The target is the toxin HicA from Alphaproteobacteria.

Target sequence: MVKPAKLYQQLLASRAGVISFRDFVRLLEAFGFVHDRTIGSHRQYVHPKVPRSLPVQPTGKDAKRYQVRELLDIVEAYGLHIEK

Starting antibody Fv, numbered sequentially along each chain: VH: QVQLQESGPGLVKPSQTLSLTCSFSGFSLSDDSLLVGWIRQPSGKGLEWLAHIDSDDIKNYNPSLKSRLTISKDTSKNQVSLKITSVTAADTAVYFCARTSIPLQAIDSWGQGTLVTVSS VL: DIQMTQSTSSLSASVGDRVTITCRASQSIRNDINWYQQKPGKAVKLLIYWNTELHSGVPSRFSGSGSGTDYTLTISSLQQEDFATYFCQQVYSDPPTFGQGTKLEIK

All structures here are predicted, and every binding outcome is computed from them rather than measured.

## Design 1: VL D32Y

For the VL D32Y variant, predicted binding is about the same as for the starting antibody, our first baseline. The aspartate in CDR-L1 forms a salt bridge with target R37. Tyrosine gives up that charge pair, but lies against target R37 and S53 and hydrogen-bonds to the backbone and side chain of S53. Elsewhere, VH P103 gains contact with target E70. The gains seem to balance the loss, and the baseline stays.

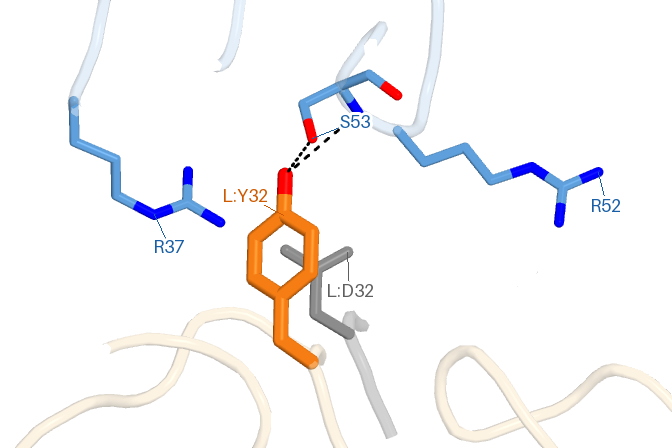
VL D32Y near target R37, R52 and S53, with the old side chain gray, the new one orange and target residues blue. Dashes in these pictures mark polar contacts in a single prediction; the description keeps to bonds found in a majority of the models.

## Design 2: VH N60Y, VH Q105V and VL W50E

Set against the baseline, VH N60Y, VH Q105V and VL W50E together give far worse predicted binding. Beforehand, VH N60 only grazes target G40 and S41, VH Q105 brushes target Q44, S53 and P55, and VL W50 rests against target R52. The variant cannot be placed reliably on the target, so we have no new contacts to read and cannot blame any single change. None is kept.

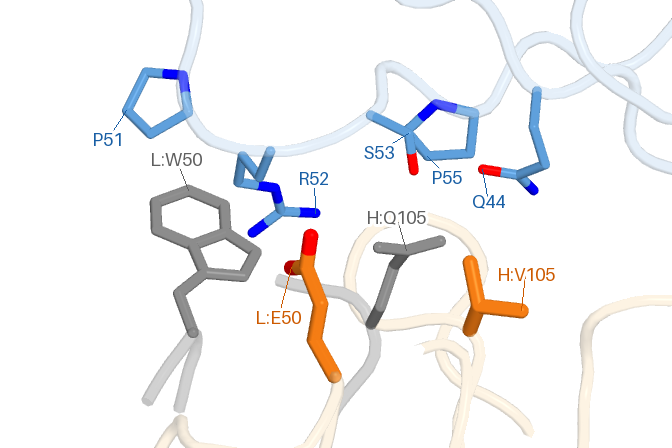
VH Q105V and VL W50E, with target Q44, P51, R52, S53 and P55.

## Design 3: VH N60H, VL D32Y and VL W50Y

Combining VH N60H, VL D32Y and VL W50Y in the binding loops is predicted to favor binding. VH H60 in CDR-H2 settles against target G40. VL Y32 again meets target R37 and hydrogen-bonds to S53. In CDR-L2, VL Y50 keeps the tryptophan's contact with target R52, and also touches P51 and hydrogen-bonds to its backbone. The backbone of VH P103 gains a hydrogen bond to target R52.

Tyrosine may suit this target loop because it offers both a flat ring and a hydroxyl for exposed backbone. Still, VL D32Y alone is neutral and the other changes are not isolated, so the credit belongs to the set. All three enter the new baseline.

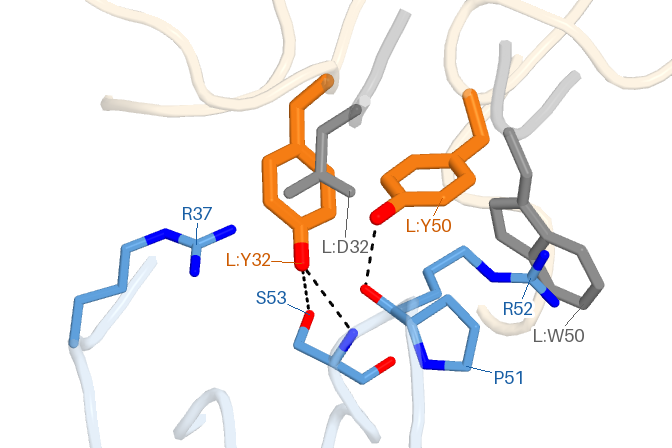
VL D32Y and VL W50Y, with target R37, P51, R52 and S53.

## Design 4: VL Y32F

VL Y32F, compared with the baseline, is predicted to reduce affinity. Phenylalanine is tyrosine without the hydroxyl, which makes this an informative comparison. The ring still contacts target R37 and S53, but the hydrogen bonds to S53 disappear, and VH Q105 loses contact with target P55. The hydroxyl probably contributes something the ring cannot, and VL Y32 stays.

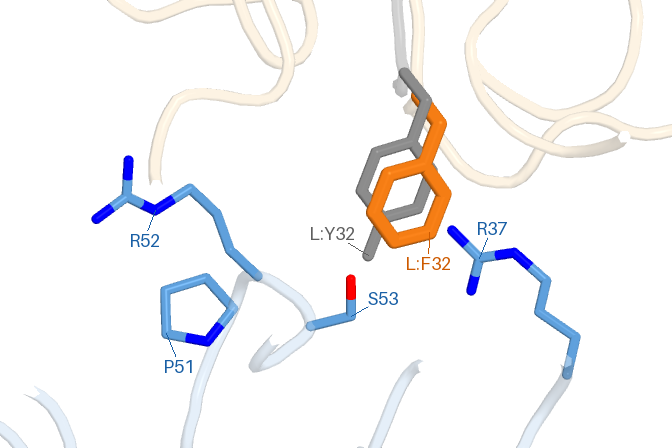
VL Y32F beside target R37, P51, R52 and S53.

## Design 5: VL Y32L

The VL Y32L mutant is expected to bind less tightly than the baseline. Leucine is shorter than tyrosine and has no polar group on its side chain. It loses the hydrogen bonds to target S53 and only skims R37 and S53. Taken with phenylalanine, this suggests that hydrophobic character alone is not enough here. The tyrosine is retained.

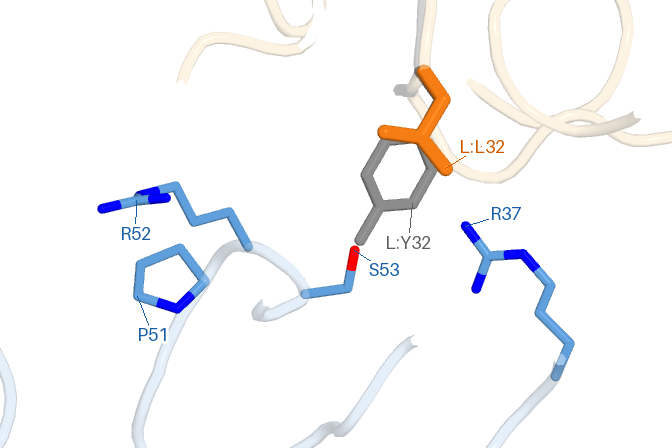
VL Y32L beside target R37, P51, R52 and S53.

## Design 6: VH S33T

For the VH S33T variant, the modelled interface binds about as well as the baseline. Threonine adds a methyl group in CDR-H1 and sits against target Y66, as serine does. Nearby, VH D32 loses its hydrogen bond to the target R65 backbone, VH D54 its salt bridge with target K64, and VH I102 its contact with target Y66. These losses apparently cost little. The change is not carried forward.

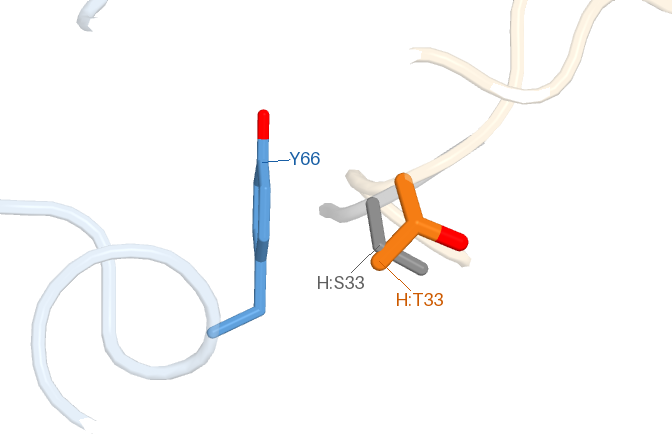
VH S33T next to target Y66.

## Design 7: VH Q105M

With VH Q105M, computed binding is far worse than the baseline's. This CDR-H3 glutamine hydrogen-bonds to the backbone and side chain of target S53 and leans on P55. Methionine has similar reach but lacks the amide, and the prediction finds no trustworthy arrangement for the complex. A need for a neutral polar group here is plausible, though that inference rests on the old contacts only. Glutamine stays.

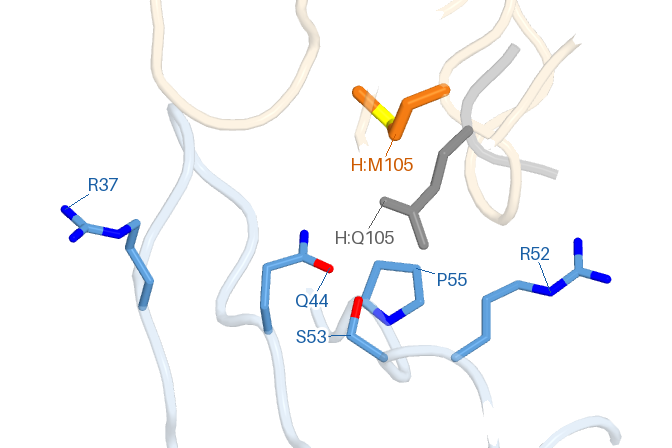
VH Q105M, with target R37, Q44, R52, S53 and P55.

## Design 8: VH D32E

VH D32E, within CDR-H1, is predicted to favor binding by a large margin. Aspartate lies against target K64 and Y66 and hydrogen-bonds to the R65 backbone. Glutamate keeps the K64 and Y66 contacts without that bond. VH P103 gains contact with target E70, while VH D54 loses its salt bridge to target K64 and VH I102 its contact with target Y66.

A longer acidic side chain might sit more comfortably beside the lysine, but the contacts do not explain so large a gain. VH E32 joins the baseline.

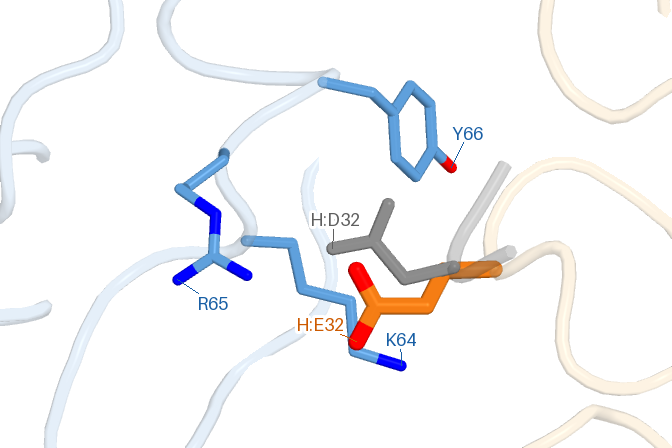
VH D32E beside target K64, R65 and Y66.

## Design 9: VH H60Y

Relative to the baseline, VH H60Y is predicted to lower affinity. Histidine fits against target G40 and S41 and hydrogen-bonds to the S41 backbone, whereas tyrosine retains only the G40 contact. Its larger ring may be awkward to accommodate so close to this loop. VH H60 remains.

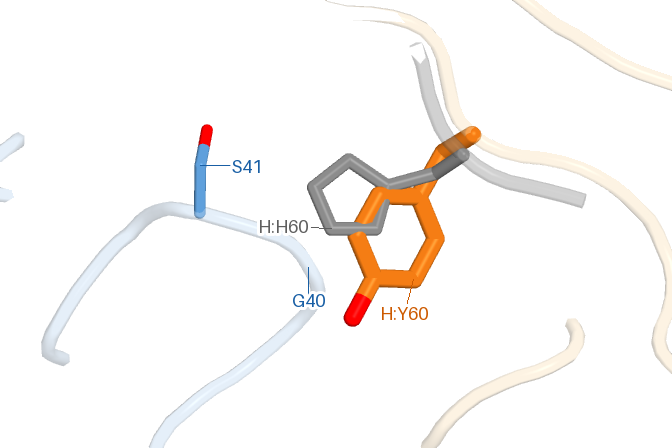
VH H60Y next to target G40 and S41.

## Design 10: VH P103L

The VH P103L mutant is expected to bind more tightly than the baseline. Proline in CDR-H3 contacts target Y66 and E70, both in a helix, and its backbone hydrogen-bonds to target R52. Leucine gives up that bond but keeps the helix contacts and also reaches target P55 on a strand. Meanwhile, VH Q105 loses contact with that proline, and VH E32 gains a salt bridge with target K64. Leucine probably fills the space between strand and helix more fully. It becomes part of the baseline.

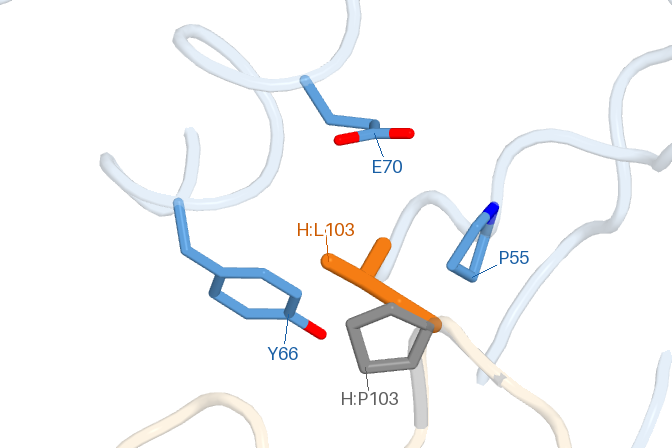
VH P103L among target P55, Y66 and E70.

## Design 11: VL S93L

For the VL S93L variant, predicted binding is essentially unchanged. Serine in CDR-L3 scarcely reaches target I39, and leucine makes only glancing contact with R37 and I39. A close approach between the positive charges of VL R30 and target R37 disappears, without evident benefit. The position looks peripheral, and serine stays.

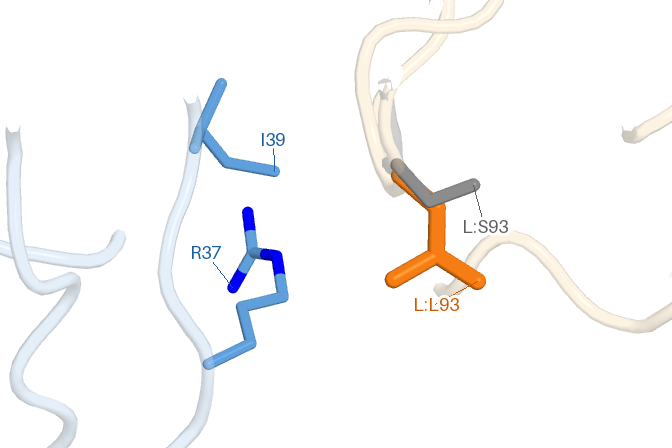
VL S93L near target R37 and I39.

## Design 12: VH S33A

VH S33A comes out roughly equivalent to the baseline in computed binding. Alanine touches target Y66 just as serine does, so the hydroxyl appears dispensable. Together with the earlier threonine, this suggests that several small side chains will serve. The baseline is unchanged.

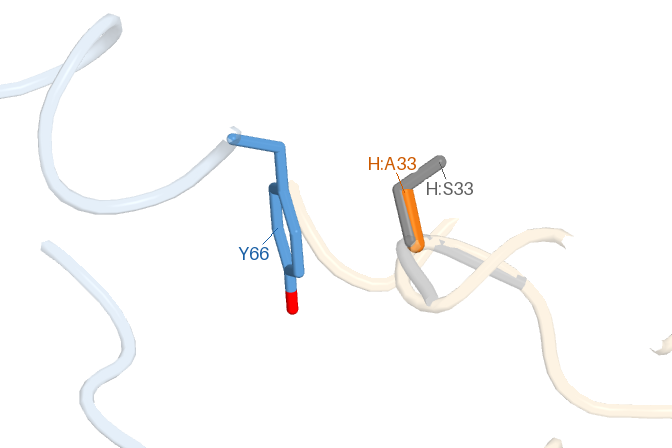
VH S33A next to target Y66.

## Design 13: VH S33V, VH Q105E and VL Y92N

Together, VH S33V, VH Q105E and VL Y92N are predicted to disfavor binding strongly. VH V33 preserves contact with target Y66. VH E105 still hydrogen-bonds to target S53 and adds a salt bridge with R37. VL Y92 lies along target R37 and bonds to it through its own backbone, whereas the asparagine hardly reaches R37 or I39.

The effects spread: VL Y32 loses its hydrogen bonds to target S53, and VH E32 its salt bridge with target K64. VH I58 gains contact with target T59, and the VL V91 backbone bonds to target R37. Disruption around R37 and S53 may outweigh the new charge pair, but no single change can be blamed. None is kept.

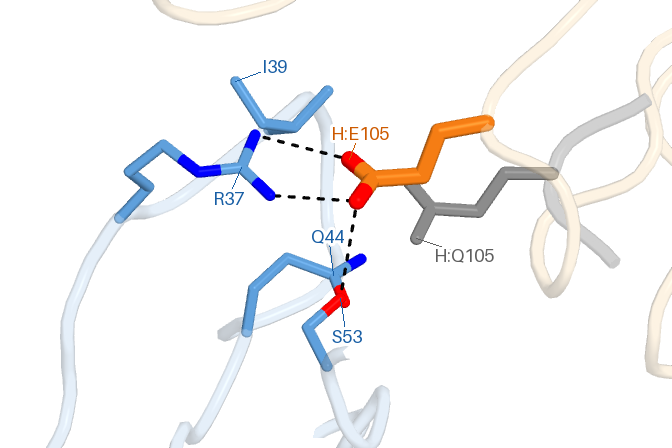
VH Q105E, with target R37, I39, Q44 and S53.

## Design 14: VH S33R, VH D56N and VH L103I

The combination of VH S33R, VH D56N and VH L103I is predicted to reduce affinity relative to the baseline. VH R33 still meets target Y66. Neutral VH N56 loses the aspartate's salt bridge to target K64 and only brushes Q57, T59 and K64, while VH E32 also loses its bridge to that lysine. VH I103 keeps target Y66 and E70 and regains the backbone hydrogen bond to R52, but misses P55. Lost charge pairing or poorer packing could each contribute, and this design cannot separate them. The baseline stands.

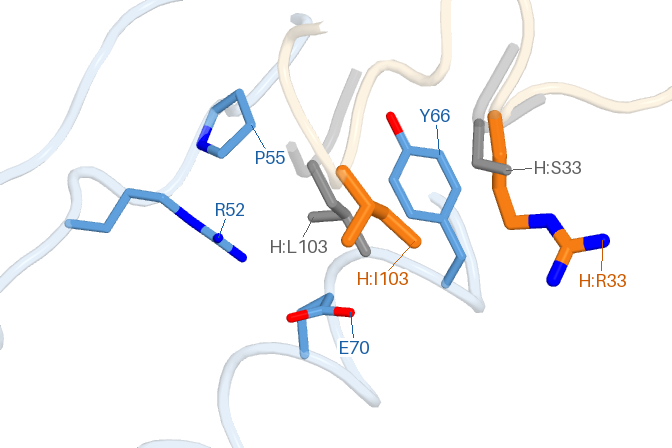
VH L103I and VH S33R, with target R52, P55, Y66 and E70.

## Design 15: VH H60Q

The VH H60Q mutant is expected to bind much as the baseline does. Glutamine keeps histidine's contact with target G40 but lacks the hydrogen bond to the S41 backbone. That bond therefore seems inessential, making size or shape a likelier explanation for tyrosine's earlier result. Histidine is retained.

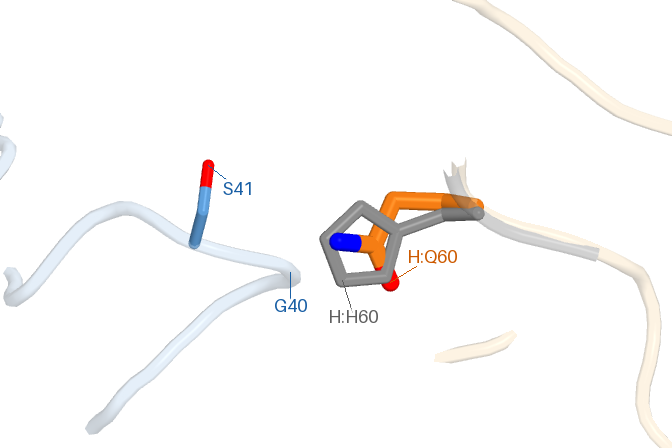
VH H60Q next to target G40 and S41.

## What HicA wants from a binder

Design 10 is the best overall, with far better predicted binding than the start and a confidently modelled interface. It carries VH D32E, VH N60H, VH P103L, VL D32Y and VL W50Y.

Final sequence: VH: QVQLQESGPGLVKPSQTLSLTCSFSGFSLSDESLLVGWIRQPSGKGLEWLAHIDSDDIKHYNPSLKSRLTISKDTSKNQVSLKITSVTAADTAVYFCARTSILLQAIDSWGQGTLVTVSS VL: DIQMTQSTSSLSASVGDRVTITCRASQSIRNYINWYQQKPGKAVKLLIYYNTELHSGVPSRFSGSGSGTDYTLTISSLQQEDFATYFCQQVYSDPPTFGQGTKLEIK

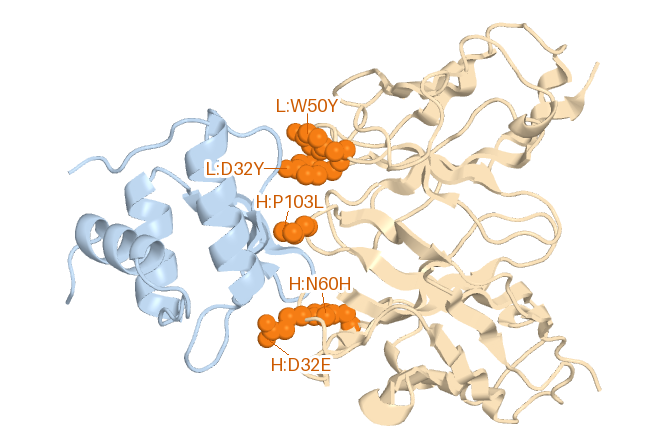
The whole final complex, with the target pale blue, the binder pale orange and side chains that differ from the start as orange spheres.

The predictions favor acidic side chains around target K64, supplied by VH E32 and VH D56, with glutamate much preferred to aspartate at VH 32. They favor leucine at VH 103, spanning target P55, Y66 and E70. Along the target loop from P51 to S53, they favor neutral hydrogen-bonding groups: tyrosine at VL 32, glutamine at VH 105 and, though never tested alone, tyrosine at VL 50. Beside target G40, histidine or glutamine suits VH 60.

The modelled interface also draws on VL R30, Y92 and D94 along target D36 to G40, VH D54 at target Q57, and VH I102 at target H42 and P55, although no design isolates their roles. VH 33 accepts small residues, and VL 93 takes serine or leucine.

The predictions argue against phenylalanine or leucine at VL 32, methionine at VH 105 and tyrosine at VH 60. Less certainly, since the evidence comes from combined changes, they discourage removing the charge at VH 56 or the ring at VL 50 or VL 92.